User: The target is an HTH luxR-type domain-containing protein from Actinomycetes, possibly just one domain of it: MLSGEAGLSPKIQSRLLERFTEPVRPVPQPSEEAPDGLTARELEVLRRVAEGQSNPEIAGMLHVSTATVKTHINNLFAKAGLRDRAQAIHYAYRHGLAQPPGRPIT

The starting nanobody, numbered sequentially along its chain, is: QVQLQESGGGLVQAGGSLRLSCVASGRISSDDNLVWFRQAPGKERKFVAAITADGTHYAESVKGRFTISRDNAKNTVHLQMNSLKPEDTAVYYCHSQNWNYGSDYWGKGTQVTVSS

Co-folded model of the target and the binder:
Amino acid sequence: MLSGEAGLSPKIQSRLLERFTEPVRPVPQPSEEAPDGLTARELEVLRRVAEGQSNPEIAGMLHVSTATVKTHINNLFAKAGLRDRAQAIHYAYRHGLAQPPGRPIT
Amino acid sequence: QVQLQESGGGLVQAGGSLRLSCVASGRISSDDNLVWFRQAPGKERKFVAAITADGTHYAESVKGRFTISRDNAKNTVHLQMNSLKPEDTAVYYCHSQNWNYGSDYWGKGTQVTVSS
Repeated sequence: MLSGEAGLSPKIQSRLLERFTEPVRPVPQPSEEAPDGLTARELEVLRRVAEGQSNPEIAGMLHVSTATVKTHINNLFAKAGLRDRAQAIHYAYRHGLAQPPGRPIT
Repeated sequence: QVQLQESGGGLVQAGGSLRLSCVASGRISSDDNLVWFRQAPGKERKFVAAITADGTHYAESVKGRFTISRDNAKNTVHLQMNSLKPEDTAVYYCHSQNWNYGSDYWGKGTQVTVSS
């Protein structure tokens, strides 16, 4: 039976989380260079997108306009080959740019 | 529905130039991001260059050597590649993104081989 509720990613993500009890390495290469040549500002915007922040929230926290945030999002999506925020969230998680949520709640 | 087709690849000596073209069949908004990626054998696909609403963007490894441009009348994007190096050898892919529907389109790729 293919899990329809979360059959795409959740089981794979759960397995990754369970692996932290076996491997000795707590974090996979946190100092790796930015994937796809993302700038530091683009990485910061991507992390906040993955945390679920809206464009106005990101703008407020970074002290820039929402138009500037949208520009960063457009550029980082182009560089990373992402078509939407769902892909951006997955990308950030996969590359260790955002901490995995403990549970799908909020 | 959009289909993208790359052309202009081939074999070239190091230091040479090639010009890639990507023709779209179908509607591409002038607001879509247009991107070139490349993939060497056994490697991940990597960003090369993009046109976005903000302008043009380049991977560090190609800055000053490659130029991306768009011909709106022909529904075509180009990648002018100068001062080619063997490490530029890859299949080059054209990519288009549509923000309104959360969709994207990829071309089939064109092989570029740079001999030393």

Advisor: Every structure and binding effect here comes from computational prediction, not measurement.

User: What do N33D, D54Y and H57N do together in the first round?

Advisor: Computed binding goes down sharply. In the starting design, Asn33 in CDR1 hydrogen-bonds to the backbone of target Asn74, while Asp54 and His57 in CDR2 hydrogen-bond to target Asn75. The variant has no reliable placement, and no single swap can be blamed. The start remains the template, the best design so far.

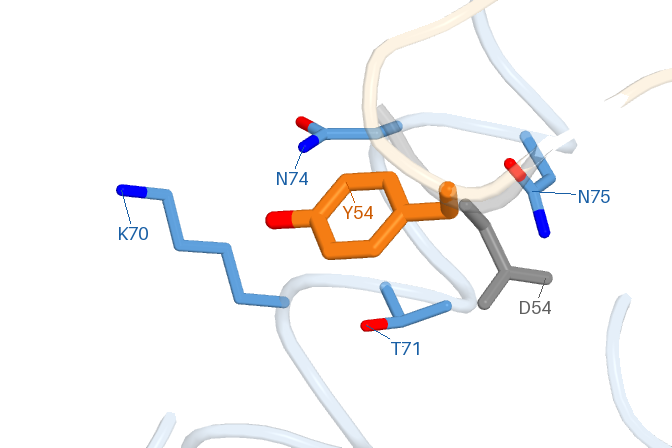
D54Y, overlaid on the earlier pose near target Thr71, Asn74 and Asn75, with the old side chain gray, the new one orange and target residues blue. In every panel, a dashed line is a polar contact in that particular model; some don't hold up in repeat predictions, and the text doesn't count them.

User: What about A50S in CDR2?

Advisor: This swap is expected to reduce affinity greatly. The binder's Ala50 only grazes target Ala78, and with serine the complex becomes uncertain. A hydroxyl may be costly to bury here, but so faint a contact doesn't explain the size of the drop.

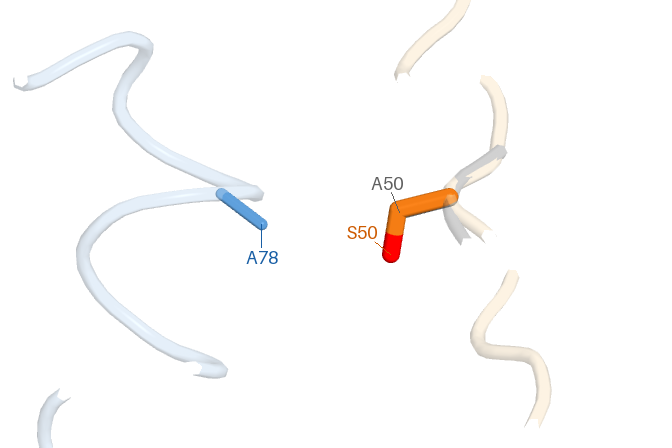
A50S, overlaid on the earlier pose beside target Ala78.

User: And V35T in CDR1?

Advisor: Computed binding is essentially unchanged. Valine rests against target Ala78, whereas the similarly shaped threonine hydrogen-bonds to its backbone. Binder Glu44 gains a salt bridge with target Arg94 and binder Phe47 meets target Asp36, but binder Gln97 loses its bond to the backbone of target Phe77. These changes may cancel out, and the template keeps valine.

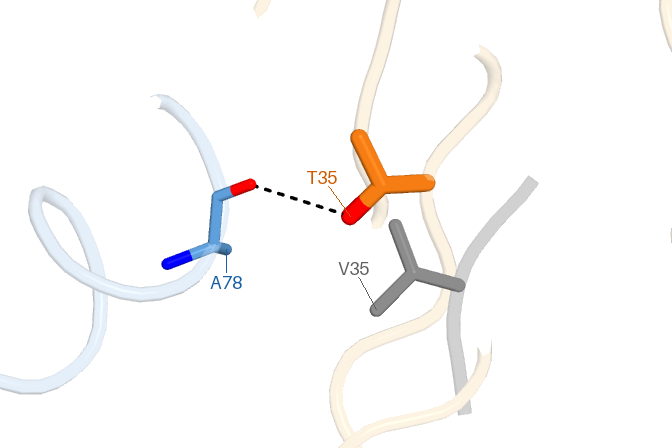
V35T beside target Ala78.

User: How do D54E and H95G fare?

Advisor: Computed binding falls steeply, with no dependable pose. The binder's Asp54 lies against target Thr71 and bonds to target Asn75, and its His95 in CDR3 covers target Gly81. Glutamate may overreach, and glycine removes the covering ring, so either could be responsible.

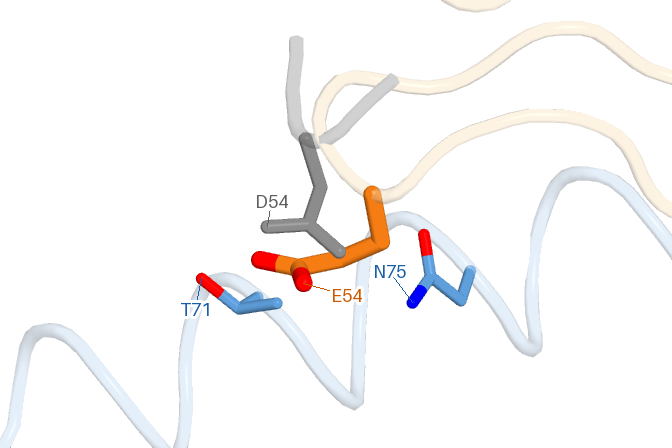
D54E near target Thr71 and Asn75.

User: What happens with Q97R, N100D and D104N, all in CDR3?

Advisor: A large reduction in affinity is expected. In the template, Gln97 hydrogen-bonds to the backbone of target Phe77 and Leu82, Asp104 forms a salt bridge with target Arg83, and Asn100 has no consistent partner. The variant cannot be placed reliably. Adding a positive charge and removing a negative one near that arginine may both hurt.

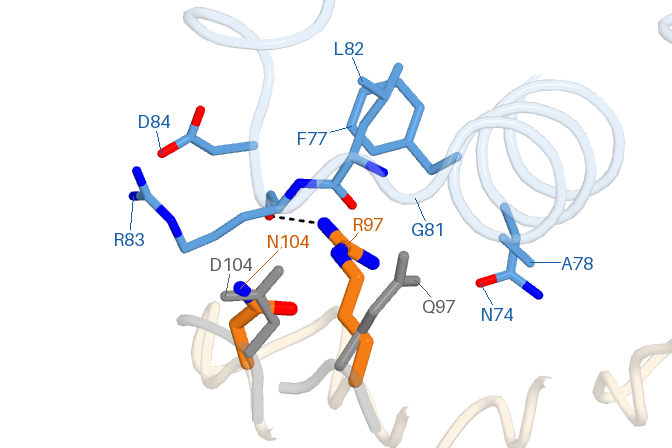
Q97R and D104N near target Phe77, Leu82 and Arg83.

User: What does D54N do by itself?

Advisor: Computed binding goes down. Like aspartate, asparagine sits against target Thr71 and hydrogen-bonds to target Asn75, so the contacts don't explain the loss. Since the two are nearly the same shape, the negative charge may matter.

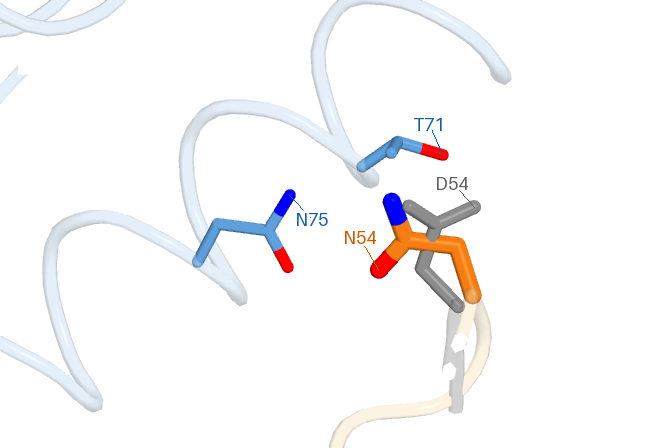
D54N beside target Thr71 and Asn75.

User: What about S103N in CDR3?

Advisor: Expected affinity holds about level. Serine and asparagine both just brush target Arg83, so one small polar group seems as good as the other. The template stays as it is.

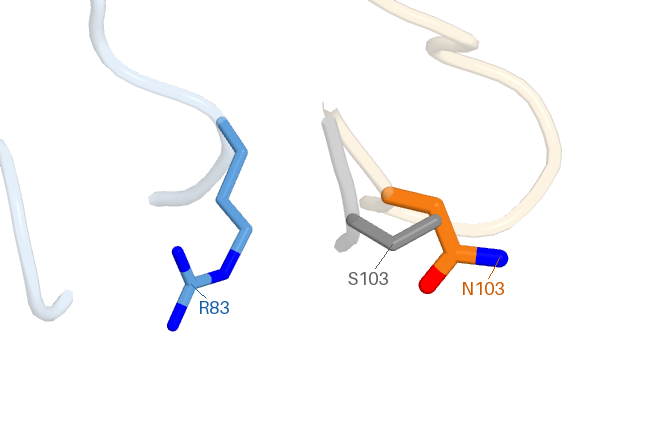
S103N near target Arg83.

User: And S103Y?

Advisor: Computed binding goes up, and this variant becomes the template. Tyrosine also only skims target Arg83. The new contacts are in the binder's framework, where Phe47 now lies against target Asp36 and makes a backbone hydrogen bond with it. The benefit may be indirect, though the contacts don't show how it arises.

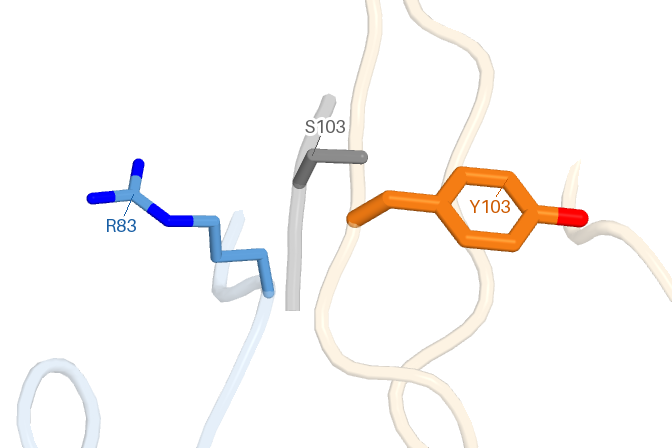
S103Y near target Arg83.

User: What does H95Q do to that template?

Advisor: It is expected to reduce affinity severely. The binder's His95 sits against target Gly81, and glutamine yields no trustworthy complex. Glycine leaves its backbone exposed, and a flat ring probably covers it better than a flexible amide. That would also fit the earlier variant containing H95G.

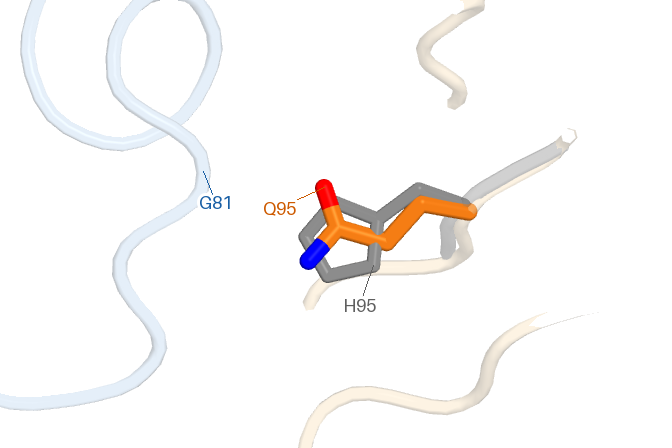
H95Q, overlaid on the earlier pose beside target Gly81.

User: What comes of D54E, H57S and Q97I?

Advisor: Computed binding drops a long way, and the pose is unresolved. Binder Asp54 and His57 both bond to target Asn75, with His57 also leaning on target Lys79. Serine is much shorter than histidine, and isoleucine's side chain cannot make Gln97's hydrogen bonds to the target backbone. The separate costs are unknown.

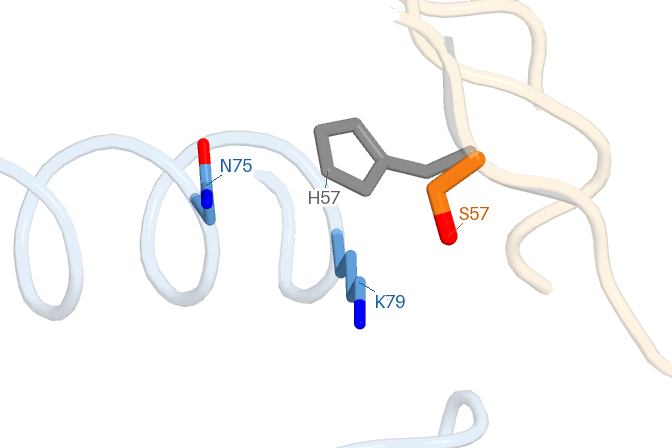
H57S, overlaid on the earlier pose near target Asn75 and Lys79.

User: How about Q97G with Y103R?

Advisor: Expected affinity is much lower, with no credible placement. Glycine gives up the binder's bonds to the backbone of target Phe77 and Leu82, while arginine puts a positive charge where tyrosine skimmed target Arg83. Repulsion is possible, but this round cannot separate the swaps.

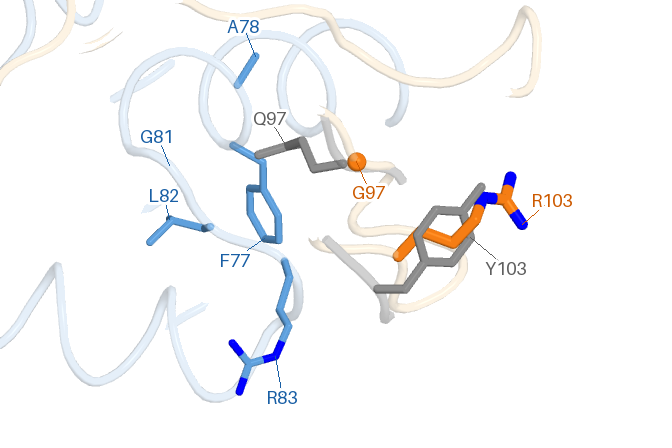
Q97G and Y103R, overlaid on the earlier pose near target Phe77, Leu82 and Arg83.

User: And T52G with W99Y?

Advisor: Down goes computed binding, by a wide margin. In the template, Thr52 in CDR2 hydrogen-bonds to target Asn75. Trp99 in CDR3 spreads across target Ile73, Asn74 and Phe77 and also bonds to that Asn74. The variant has no settled pose, perhaps because it loses the hydroxyl, shrinks the ring, or both.

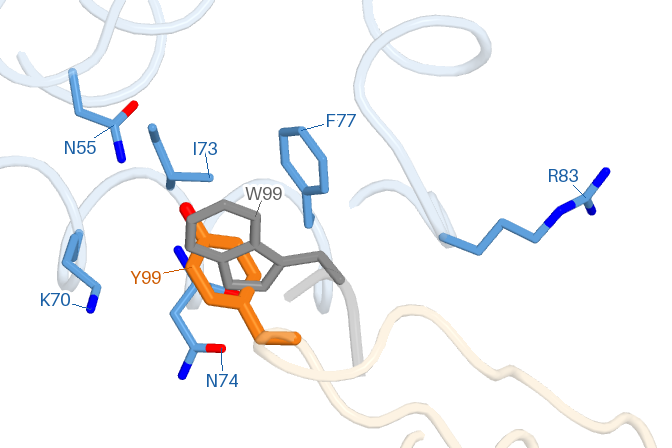
W99Y, overlaid on the earlier pose near target Ile73, Asn74 and Phe77.

User: What is the effect of D104G?

Advisor: The swap is expected to reduce affinity. Aspartate lies along target Arg83 and pairs with its charge, whereas glycine hardly reaches it. Binder His95 also loses contact with target Gly81. The salt bridge probably helps hold this part of CDR3 against the target.

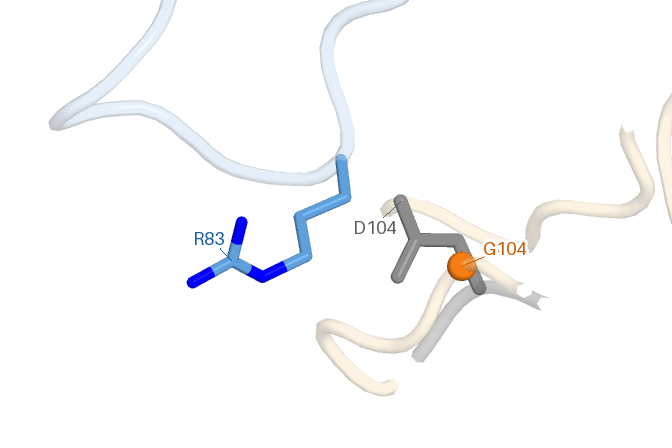
D104G beside target Arg83.

User: What about N33F?

Advisor: Computed binding goes down heavily, leaving no reliable pose. The template's Asn33 hydrogen-bonds to both the backbone and side chain of target Asn74 and nestles against target Ala78. Phenylalanine cannot make those bonds and is probably too bulky for the space.

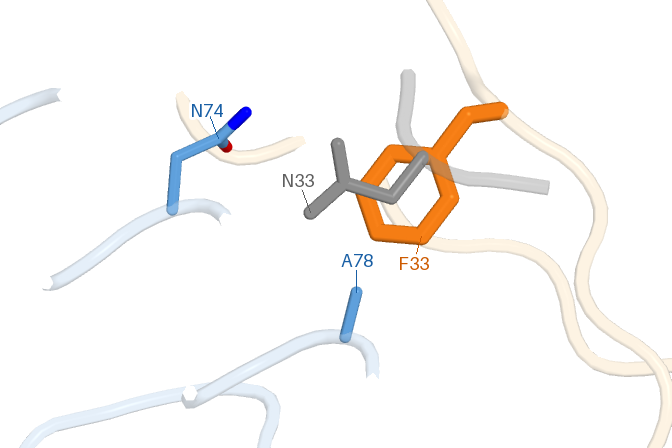
N33F, overlaid on the earlier pose near target Asn74 and Ala78.

User: How do T52Y and Q97I turn out?

Advisor: They are expected to reduce affinity markedly, and the binder's placement is uncertain. Tyrosine puts a large ring where threonine bonded to target Asn75, and isoleucine puts a branched hydrocarbon where glutamine bonded to the backbone of target Phe77 and Leu82. Either might crowd a polar site.

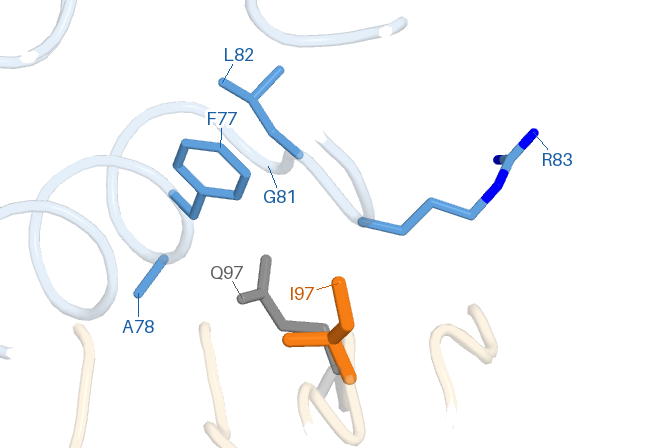
Q97I, overlaid on the earlier pose near target Phe77 and Leu82.

User: What do D54H, W99F and G102K give?

Advisor: A steep fall in computed binding. The binder's His54 touches target Thr71, Asn74 and Asn75 but lacks aspartate's hydrogen bond. Its Phe99 keeps none of tryptophan's steady contacts, and its Lys102, like glycine, only grazes target Arg83. The lost bond and the lost aromatic contact are both plausible causes.

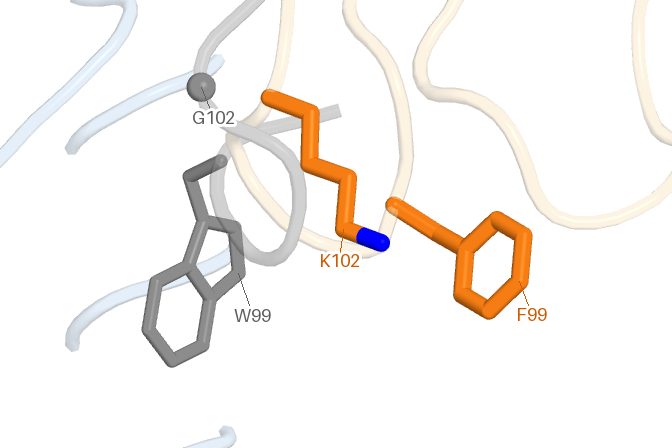
W99F and G102K, with the old binder overlaid on the new pose and no target residue close enough to draw.

User: What happens with V35T, A53F and Q97G?

Advisor: Together they are expected to enhance affinity, and all three enter the template. In CDR2, Ala53 hardly reached target Asn74, but Phe53 lies against both it and target Thr71. Binder Thr35 bonds to the backbone of target Ala78, and binder Trp106 now meets target Gly81. Meanwhile, binder Gly97 gives up glutamine's hydrogen bonds, and the binder's Asp54 and His57 stop packing against target Thr71 and Asn75, respectively.

The new ring is a plausible source of the gain, since V35T alone was neutral earlier, but no variant isolates it. The bonds from position 97 are evidently dispensable in this combination.

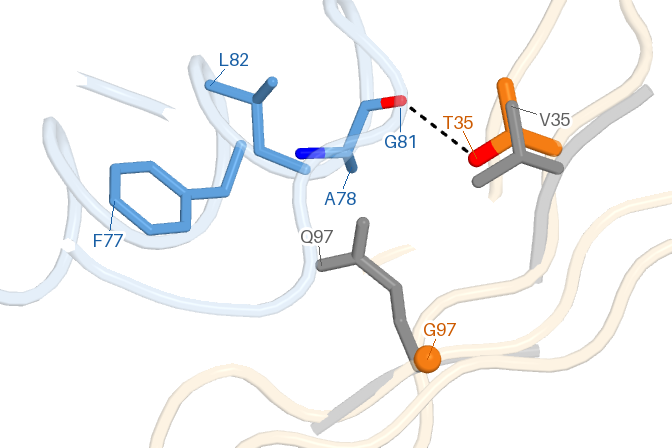
Q97G and V35T near target Phe77, Ala78, Gly81 and Leu82.

User: And F53I, N98H and Y103T?

Advisor: Computed binding goes down substantially. Binder Ile53 only brushes target Asn74, losing the ring's broad contact, and binder Thr103 still just skims target Arg83. The binder's His98 gains a hydrogen bond to target Asn74 and its Asp54 returns to target Thr71. However, its His95 and Trp106 leave target Gly81, and its Thr52 stops packing on target Asn75. The lost packing may outweigh the gains, though no one swap can be singled out.

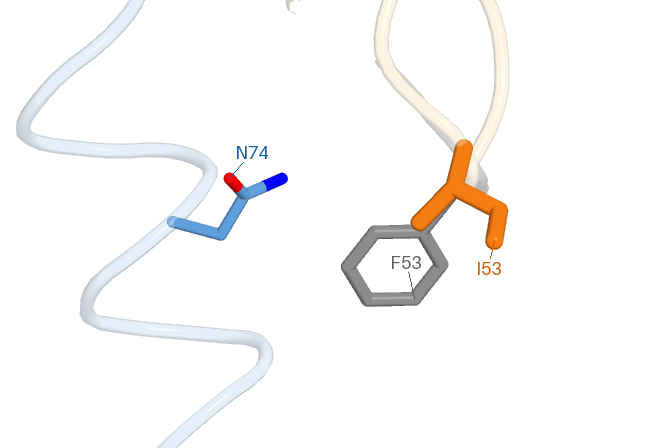
F53I near target Asn74, with the old binder overlaid on the new pose.

User: What about G97N with N100Q?

Advisor: Computed binding goes up, and both swaps join the template. Binder Asn97 restores the hydrogen bonds to the backbone of target Phe77 and Leu82, while Gln100, like the asparagine before it, has no consistent partner. Binder Trp99 now also reaches target Lys70, though binder Thr35 loses its bond to target Ala78. The restored bonds are the likelier explanation, but the swaps were only tried together.

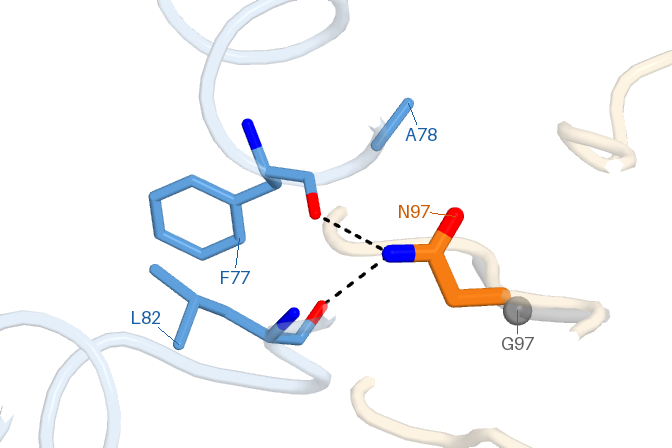
G97N near target Phe77, Ala78 and Leu82.

User: Which design is best overall?

Advisor: The one carrying V35T, A53F, Q97N, N100Q and S103Y relative to the start. Its computed binding is far higher than the starting design's, and its interface is predicted with confidence: QVQLQESGGGLVQAGGSLRLSCVASGRISSDDNLTWFRQAPGKERKFVAAITFDGTHYAESVKGRFTISRDNAKNTVHLQMNSLKPEDTAVYYCHSNNWQYGYDYWGKGTQVTVSS

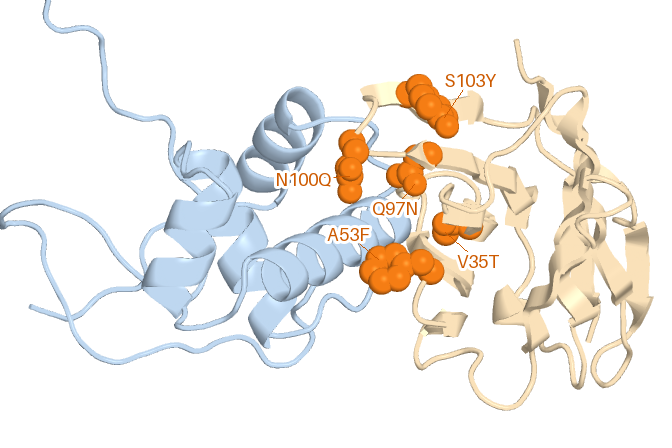
The final complex, with the target pale blue, the binder pale orange and side chains that differ from the start as orange spheres.

User: What does this target want from a binder?

Advisor: The predictions favor compact polar groups and broad rings along the target's helix from Lys70 to Ala80 and the loop that follows. On the binder, Asn33 bonds to target Asn74, while Thr52 and an acidic Asp54 bond to target Asn75. An amide at binder position 97 can reach the backbone of target Phe77 and Leu82, although glycine is tolerated in one combination. Binder Asp104 supplies the negative charge for target Arg83.

Among the binder's rings, Phe53 covers target Thr71 and Asn74, Trp99 spans target Lys70, Ile73, Asn74 and Phe77, and His95 covers target Gly81. The binder's His57, Phe37 and Phe47 gather around target Lys79, with Phe47 also reaching target Asp36. Tyrosine is favored at binder position 103 despite little direct contact, and position 35 accepts valine or threonine.

Single swaps in the binder argue against a bulky ring at 33, serine at 50, glutamine at 95, and replacing the acid with asparagine at 54 or glycine at 104. The predictions also lean against smaller side chains at 53 and 99 and added positive charge near target Arg83, though that evidence comes only from combined swaps.